Side-chain swaps in a minibinder against a mycobacterial prevent-host-death protein

The target was a prevent-host-death family protein from Mycobacterium, possibly a single domain of it.

Target sequence: MRRRDAEDLVLITASRAAQQREAASATSRLFVAMMQHGRGARDLVTEALPDAFPWVAFLSQEEVHEFVDELVATMRAADSIDNPVPVAQVIESWRHTAEVLADPELAAVLAAPSDGDYGRVPPPE

Starting binder, a 66-residue miniprotein: MSILKENIRILREFFNYAEDNGQSIADMTDDEIEHLIYEMSKSYDDEDKIYIEQAKKIFKIWQEKQ

Predicted complex (target, then binder):
Amino acid sequence: MRRRDAEDLVLITASRAAQQREAASATSRLFVAMMQHGRGARDLVTEALPDAFPWVAFLSQEEVHEFVDELVATMRAADSIDNPVPVAQVIESWRHTAEVLADPELAAVLAAPSDGDYGRVPPPE
Amino acid sequence: MSILKENIRILREFFNYAEDNGQSIADMTDDEIEHLIYEMSKSYDDEDKIYIEQAKKIFKIWQEKQ
């Protein structure tokens, strides 16, 4: 028996899909321009970032800086090929990373040494 | 370098490879995960492949919690 729904689909016209891509592109271009030219823009974005992405609360300050840098770089690259999908993928990848860090079981695995052969606990640095 | 920092970096690369395939990563089968690990491992030296196995462990636990 074949299942009806293997993956969810959204039905929109090609012209509506193009409008959605252009809105995303225009927003990305504005954001990148602000980051490039605005004095204090990085600090402002970093302060505002939890309003847009509440899960960044689980990231360290260094990780938040990496997220912002990757987001800007990806927006520039995605716009150059008229394809916003990589921007969404970067956001989702960081959100999953934040989910791992927020989970005590997963965070403990992440903080543990890899399966290298340590016969003793290394000293802290 | 910090073991935690390296593990986070490799985990992010794992999620990046998974997202680039354009499907729900919560629903990836074991065969799809092994293929992803194979492709990802081409970019790493043998010394770093143990971090990829750690990322796989974390990913599978994360996936079970979705």

The site was mostly helical. It included the target's nonpolar W94, V100, L101, L106, V109 and L110, polar S93, H96 and T97, and acidic E62, E63, E66, E92, E99, D103 and E105. The binder met it chiefly with helices 1 and 3. All structures and binding effects described here were computed and would need experiments to confirm them. Each round made swaps in the best binder so far, the parent, and was compared with it.

1. L4E was predicted to be harmless. In helix 1, L4 had rested against target L110 and A111, whereas the glutamate reached only L110. Binder L11 also lost touch with L110, and binder E19 no longer lay near the like charge of target E92. Position 4 apparently did not need a nonpolar side chain. The parent was retained.

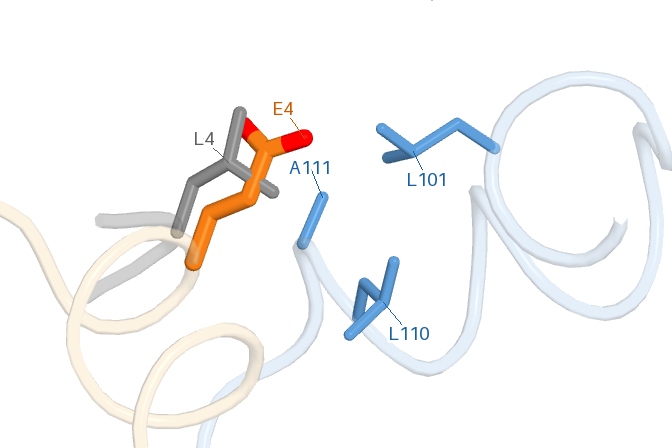
L4E beside target L101, L110 and A111, with the old side chain gray, the new one orange and target residues blue. These views use one predicted model apiece and draw its polar contacts as dashes; the text counts only contacts that most of the models share.

2. L4F+D27E+K56F was predicted to be harmful, and the complex could not be modelled reliably. Of the original residues only L4 had contacted the target, at L110 and A111. A bulky ring may have fitted poorly there, but the loop and helix 3 swaps could equally have been responsible.

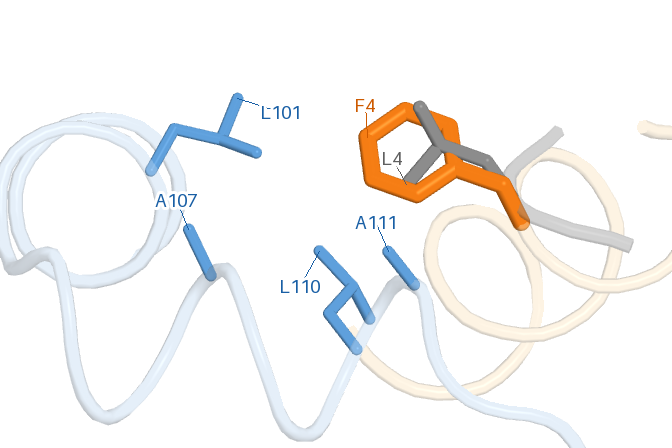
L4F with target L101, A107, L110 and A111.

3. For F15A+N16E the prediction was very harmful, with no dependable binding arrangement. In helix 1, F15 had covered target S93, H96 and V100, while N16 hydrogen-bonded to S93. Alanine would leave most of that surface bare, and glutamate would bring more negative charge to an acidic site. Either might explain the loss.

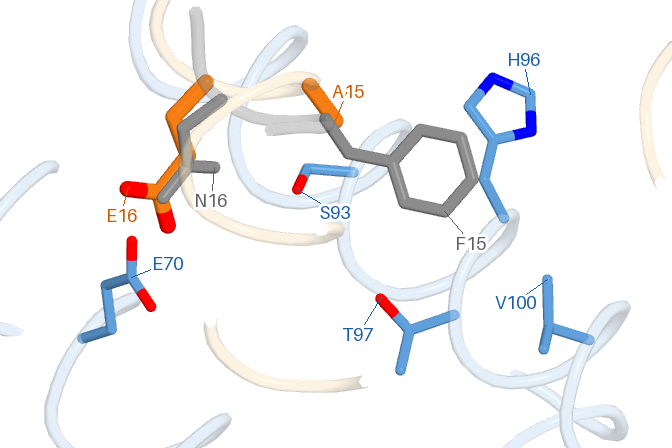
F15A+N16E overlaid on the parent's pose, with target E70, S93, H96, T97 and V100.

4. L4E+K5A came out as harmless in the prediction. E4 again kept only target L110, which binder L11 again ceased to touch, and alanine removed the salt bridge from K5 to target E62. That ion pair seemed dispensable, as exposed ones often are. The parent stayed.

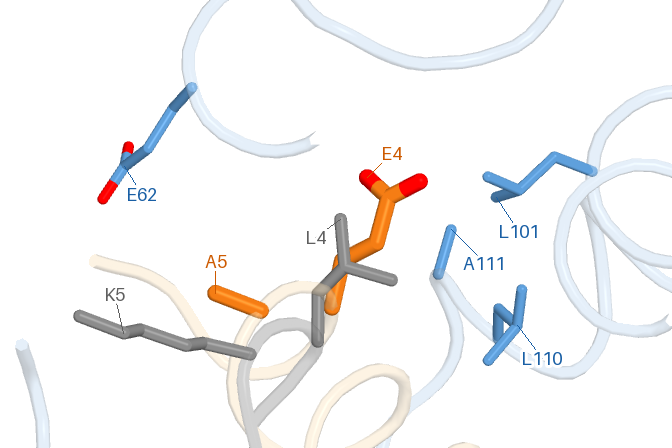
L4E+K5A with target E62, L101, L110 and A111.

5. R12P+I52L was predicted to be helpful and became the parent. Proline gave up the salt bridge from R12 to target E70 but stayed against W94 and T97, while position 52 in helix 3 had no lasting contact before or after. The binder settled differently: its I8 gained target E62 and E63, and its R9 gained E66. Lost were the contact from binder L4 to A111, the K5 salt bridge and the hydrogen bond from N7 to the L110 backbone. Proline usually strains a helix, but its compact ring may have suited this spot. Neither swap was tested alone.

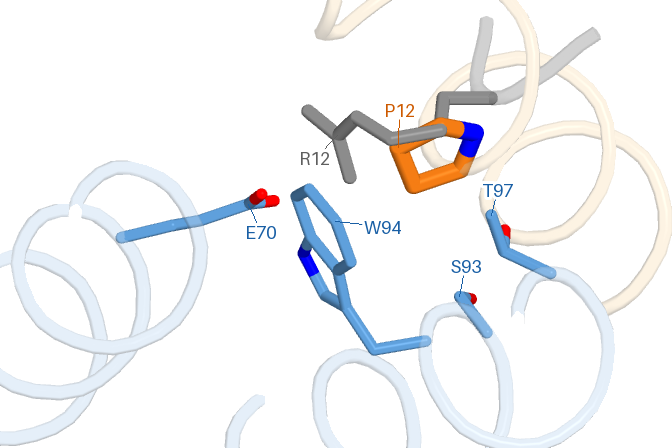
R12P with target E70, S93, W94 and T97.

6. Q54E+K57P+I61V, all in helix 3, was predicted to be harmful. Position 54 remained free of the target, P57 only grazed target V109 where lysine had leaned on it, and V61 kept L106 while adding E105. Binder E19 lost its contact with target E92 and a hydrogen bond to S93. This proline may have distorted the helix, though the effects could not be separated.

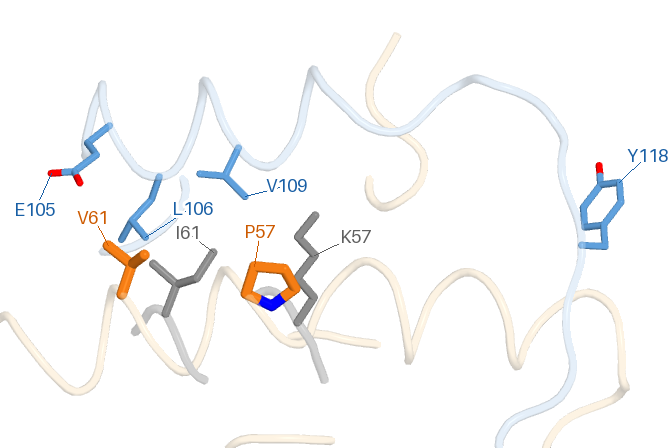
I61V and K57P with target E105, L106, V109 and Y118.

7. R9I alone was predicted to be very harmful and left the binder's placement uncertain. From helix 1, R9 had lain against target E66 and formed a salt bridge with it. Isoleucine offered neither the charge nor the reach, suggesting that this ion pair mattered in the new arrangement.

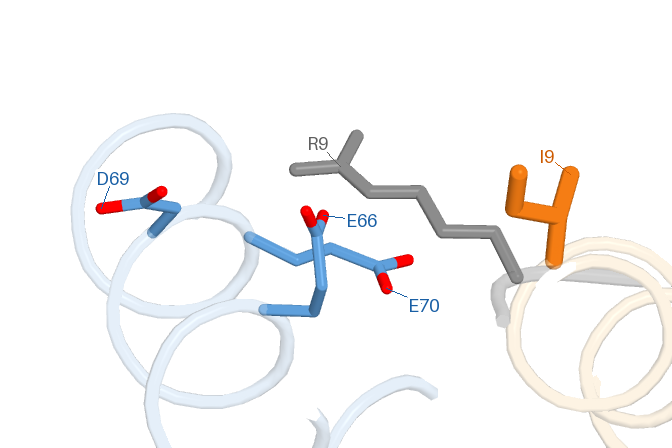
R9I overlaid on the parent's pose, with target E66, D69 and E70.

8. F15I was predicted to be very harmful, and no credible complex emerged. The phenyl ring had spanned target S93, H96, T97 and V100. Because isoleucine is also nonpolar, this single swap suggested that the patch needed the ring's size and flat shape.

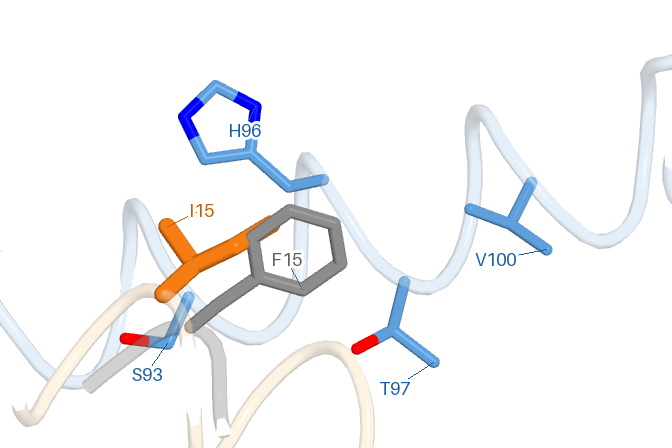
F15I overlaid on the parent's pose, with target S93, H96, T97 and V100.

9. With L11T+E53D+I61L, the predicted effect was very harmful and the docking unreliable. Binder L11 had sat against target T97 and V100, and I61 against L106, while E53 had no stable partner. A smaller, polar threonine in the interface was a plausible cause, but the reshaped side chain at 61 could have contributed.

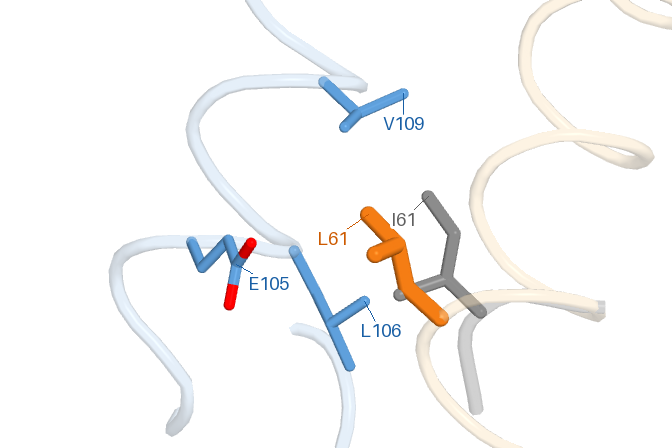
I61L with target E105, L106 and V109.

10. S2D+F15M+I58V was predicted to be very harmful, yielding no trustworthy arrangement. Binder S2, in a loop, had touched target L110, and I58 in helix 3 had joined V100, V109 and L110. Losing the F15 ring might have sufficed, given round 8, although the added charge and shorter valine could also have disturbed nonpolar contacts.

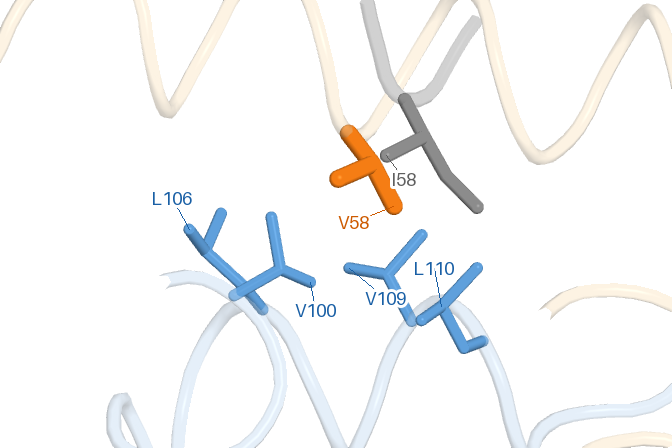
I58V with target V100, L106, V109 and L110.

11. The computed effect of E19L+S24I+D27E was very harmful, with the complex left unresolved. In helix 1, E19 had touched target Q89, E92 and S93, hydrogen-bonding to S93 but sitting near the like charge of E92. In the binder's loop, S24 had brushed target E7, and D27 had made a backbone hydrogen bond with target R4. The contacts did not single out a cause.

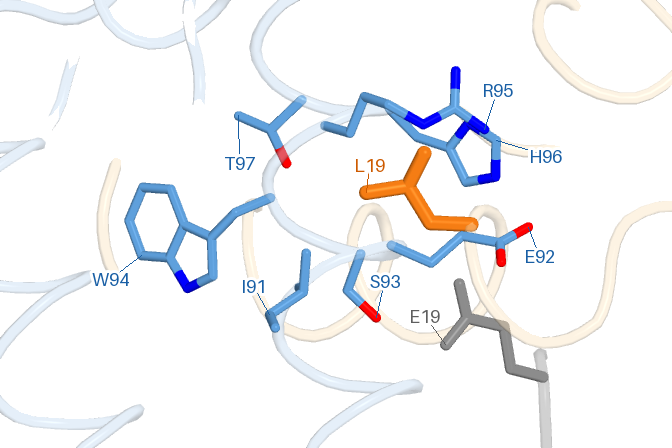
E19L overlaid on the parent's pose, with target I91, E92, S93, W94, R95, H96 and T97.

12. I37V was predicted to be helpful and was carried forward. Neither side chain at this helix 2 position had a persistent target contact, so the interface did not explain the gain. A change in how the binder's own helices fitted together was one possibility.

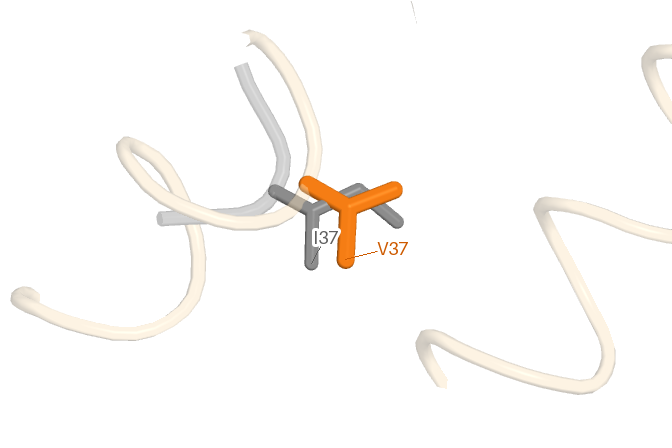
I37V, with no target residue near enough to be drawn.

13. L11H+F15L+E19R was predicted to be very harmful, and the binder found no well-defined position. The swaps altered three helix 1 contacts: L11 with target T97 and V100, F15 with S93, H96 and V100, and E19 with E92 and S93. The result fitted a need for the ring at 15, without excluding harm from the other two.

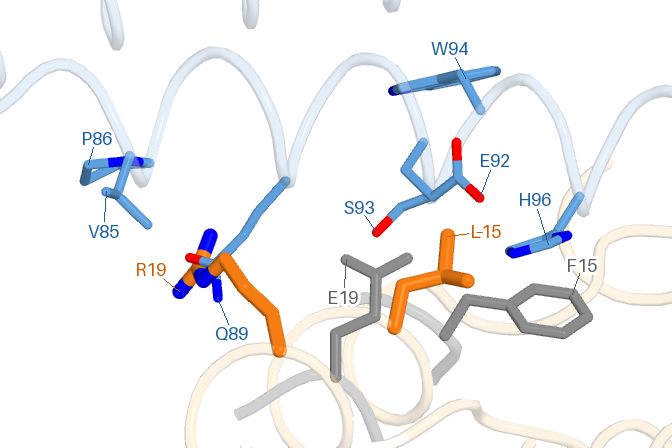
F15L and E19R overlaid on the parent's pose, with target V85, P86, Q89, E92, S93, W94 and H96.

14. For L11W+E19H, a very harmful effect was predicted. Tryptophan kept target V100 but lost T97, and histidine traded E92 and the S93 hydrogen bonds for contact with Q89. The binder moved, separating its I8 from target E62 and E66, and its R9 from E66. The large indole may have pried helix 1 away, though it was not tested alone.

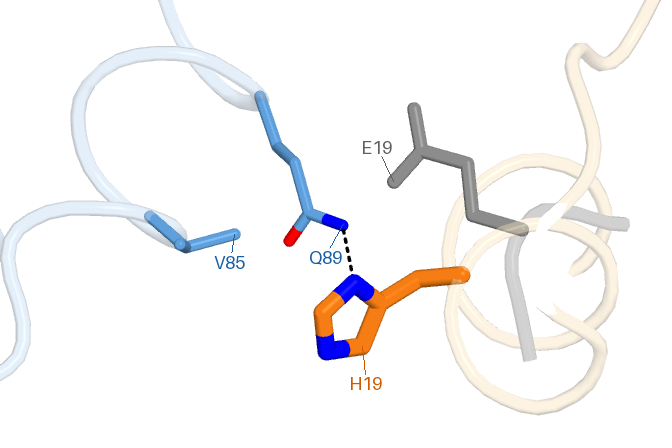
E19H with target V85 and Q89, the parent overlaid on the new pose.

15. K56F was predicted to be very harmful, although neither residue at this helix 3 position held a target contact. The binder was repositioned, with its H35 and Y38 meeting target P124, Y38 also meeting P123, and its E19 losing contact and a backbone hydrogen bond with S93. Replacing a charge with a nonpolar ring may have favored a poorer arrangement, and might also have contributed in round 2.

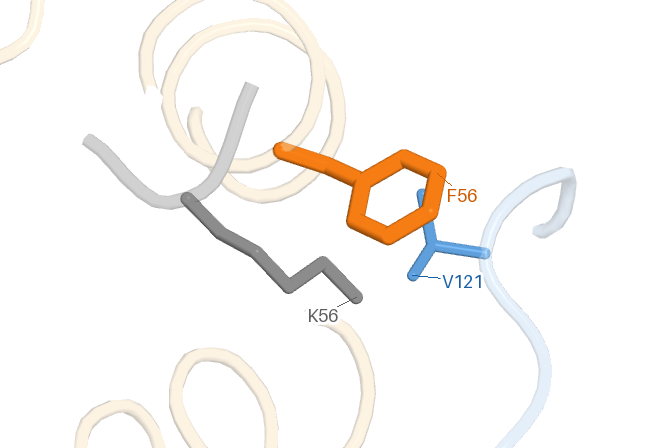
K56F with target V121.

16. E19L+K57E was predicted to be helpful, giving a new parent. Leucine surrendered the hydrogen bonds to target S93 and lay against Q89 and E92, while E57 lightly touched V109, which K57 had not held in this parent. Removing a negative charge beside E92 may have helped, but K57E could share the credit. The harm in round 11 now seemed more likely to involve the loop swaps.

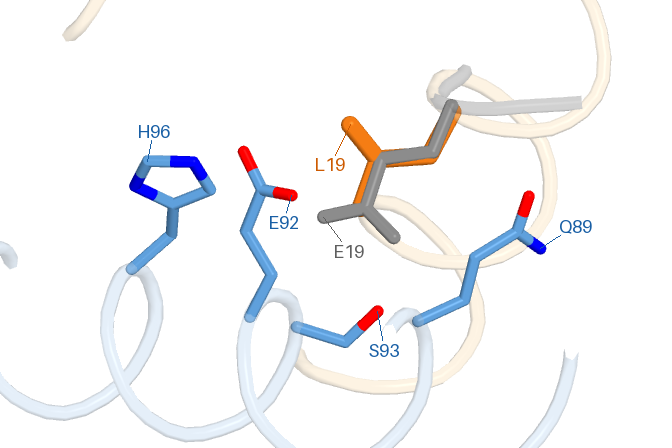
E19L with target Q89, E92, S93 and H96.

17. L11I+P12A was predicted to be harmless and was not adopted. Isoleucine kept target T97 and exchanged V100 for L110, while alanine kept W94 but lost T97. Binder K5 regained its salt bridge to target E62, N7 reached L110, and I8 left E62 and E66 for L101, while S2 lost a hydrogen bond to the L110 backbone. Position 11 evidently tolerated a similar aliphatic residue, and proline was not essential at 12.

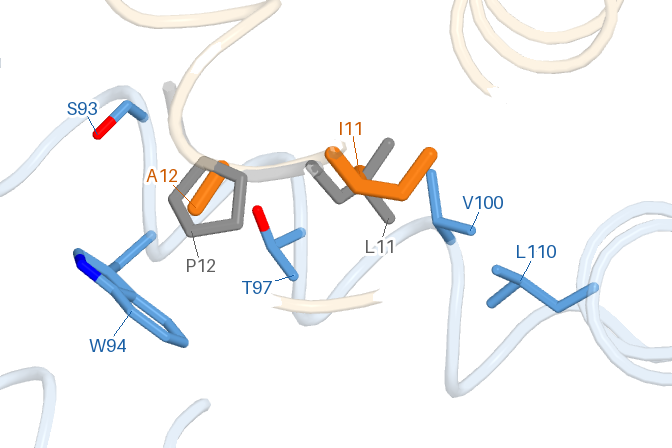
P12A and L11I with target S93, W94, T97, V100 and L110.

18. The prediction for E57D+K65L was very harmful, with no convincing complex. E57 had only skimmed target V109, whereas K65, late in helix 3, had lain along D103, E105 and L106 and formed salt bridges with both acids. Losing that charge was the likelier cause, although aspartate also favors helices less than glutamate does.

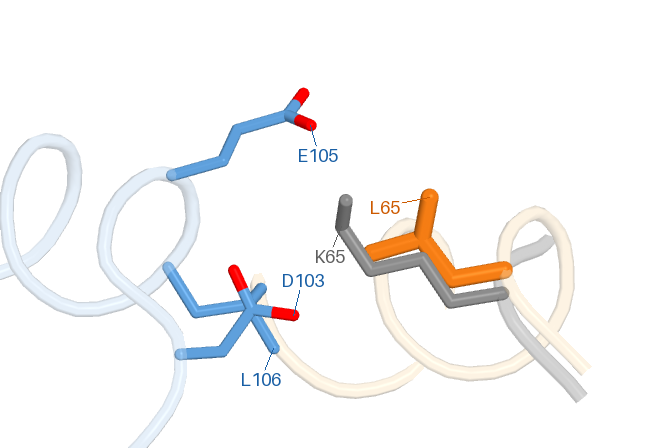
K65L overlaid on the parent's pose, with target D103, E105 and L106.

19. I8V+D20Q+Q54N was predicted to be helpful and was kept. Valine retained target E63 but exchanged E62 and E66 for L101 and L110. Q20 merely brushed target Q89, to which D20 had hydrogen-bonded, and position 54 stayed in faint contact with S114. As the binder readjusted, its N7 and L11 both met L110, and N7 took over from S2 in hydrogen-bonding to that residue's backbone. Nonpolar neighbors probably suited position 8 better than acids, but no swap was isolated.

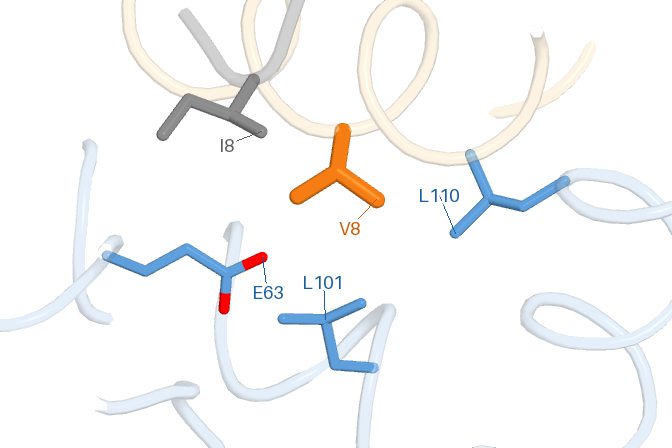
I8V with target E63, L101 and L110, the parent overlaid on the new pose.

The round 19 design was the best overall, carrying I8V+R12P+E19L+D20Q+I37V+I52L+Q54N+K57E. It was predicted to be far better than the starting binder, with a confidently modelled interface.

Final sequence: MSILKENVRILPEFFNYALQNGQSIADMTDDEIEHLVYEMSKSYDDEDKIYLENAKEIFKIWQEKQ

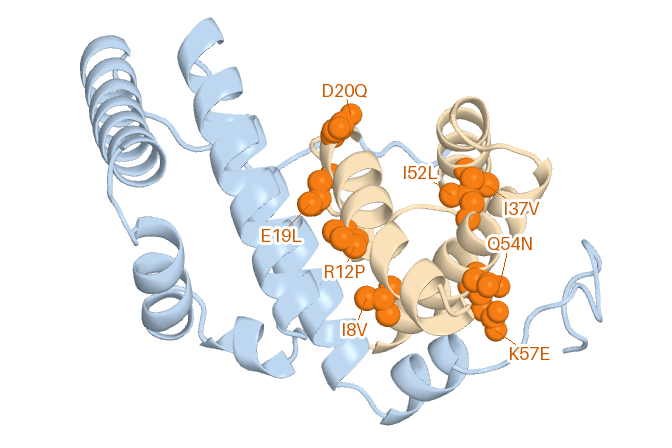
The final complex, with the target pale blue, the binder pale orange and side chains that differ from the start as orange spheres.

The predictions favored a nonpolar center with polar anchors at its edges. On helix 1, they favored phenylalanine at 15 over target S93, H96, T97 and V100, a medium aliphatic residue at 11, and a compact one at 12 against W94. The best design also placed V8 against target L101 and L110, and uncharged L19 beside E92. On helix 3, binder I58 and I61 covered the target's V100, L106, V109 and L110, while W62 lay against H96 and hydrogen-bonded to E99, though W62 was never varied. Positive charge appeared valuable at binder 65, facing target D103 and E105, and at 9, although R9's salt bridge to E66 was absent from the final model. Positions 4 and 5 were more forgiving.

The predictions argued most directly against F15I, R9I and K56F, each very harmful alone. With less certainty, because other swaps accompanied them, they also disfavored polar or oversized residues at 11, proline at 57, and loss of the lysine at 65.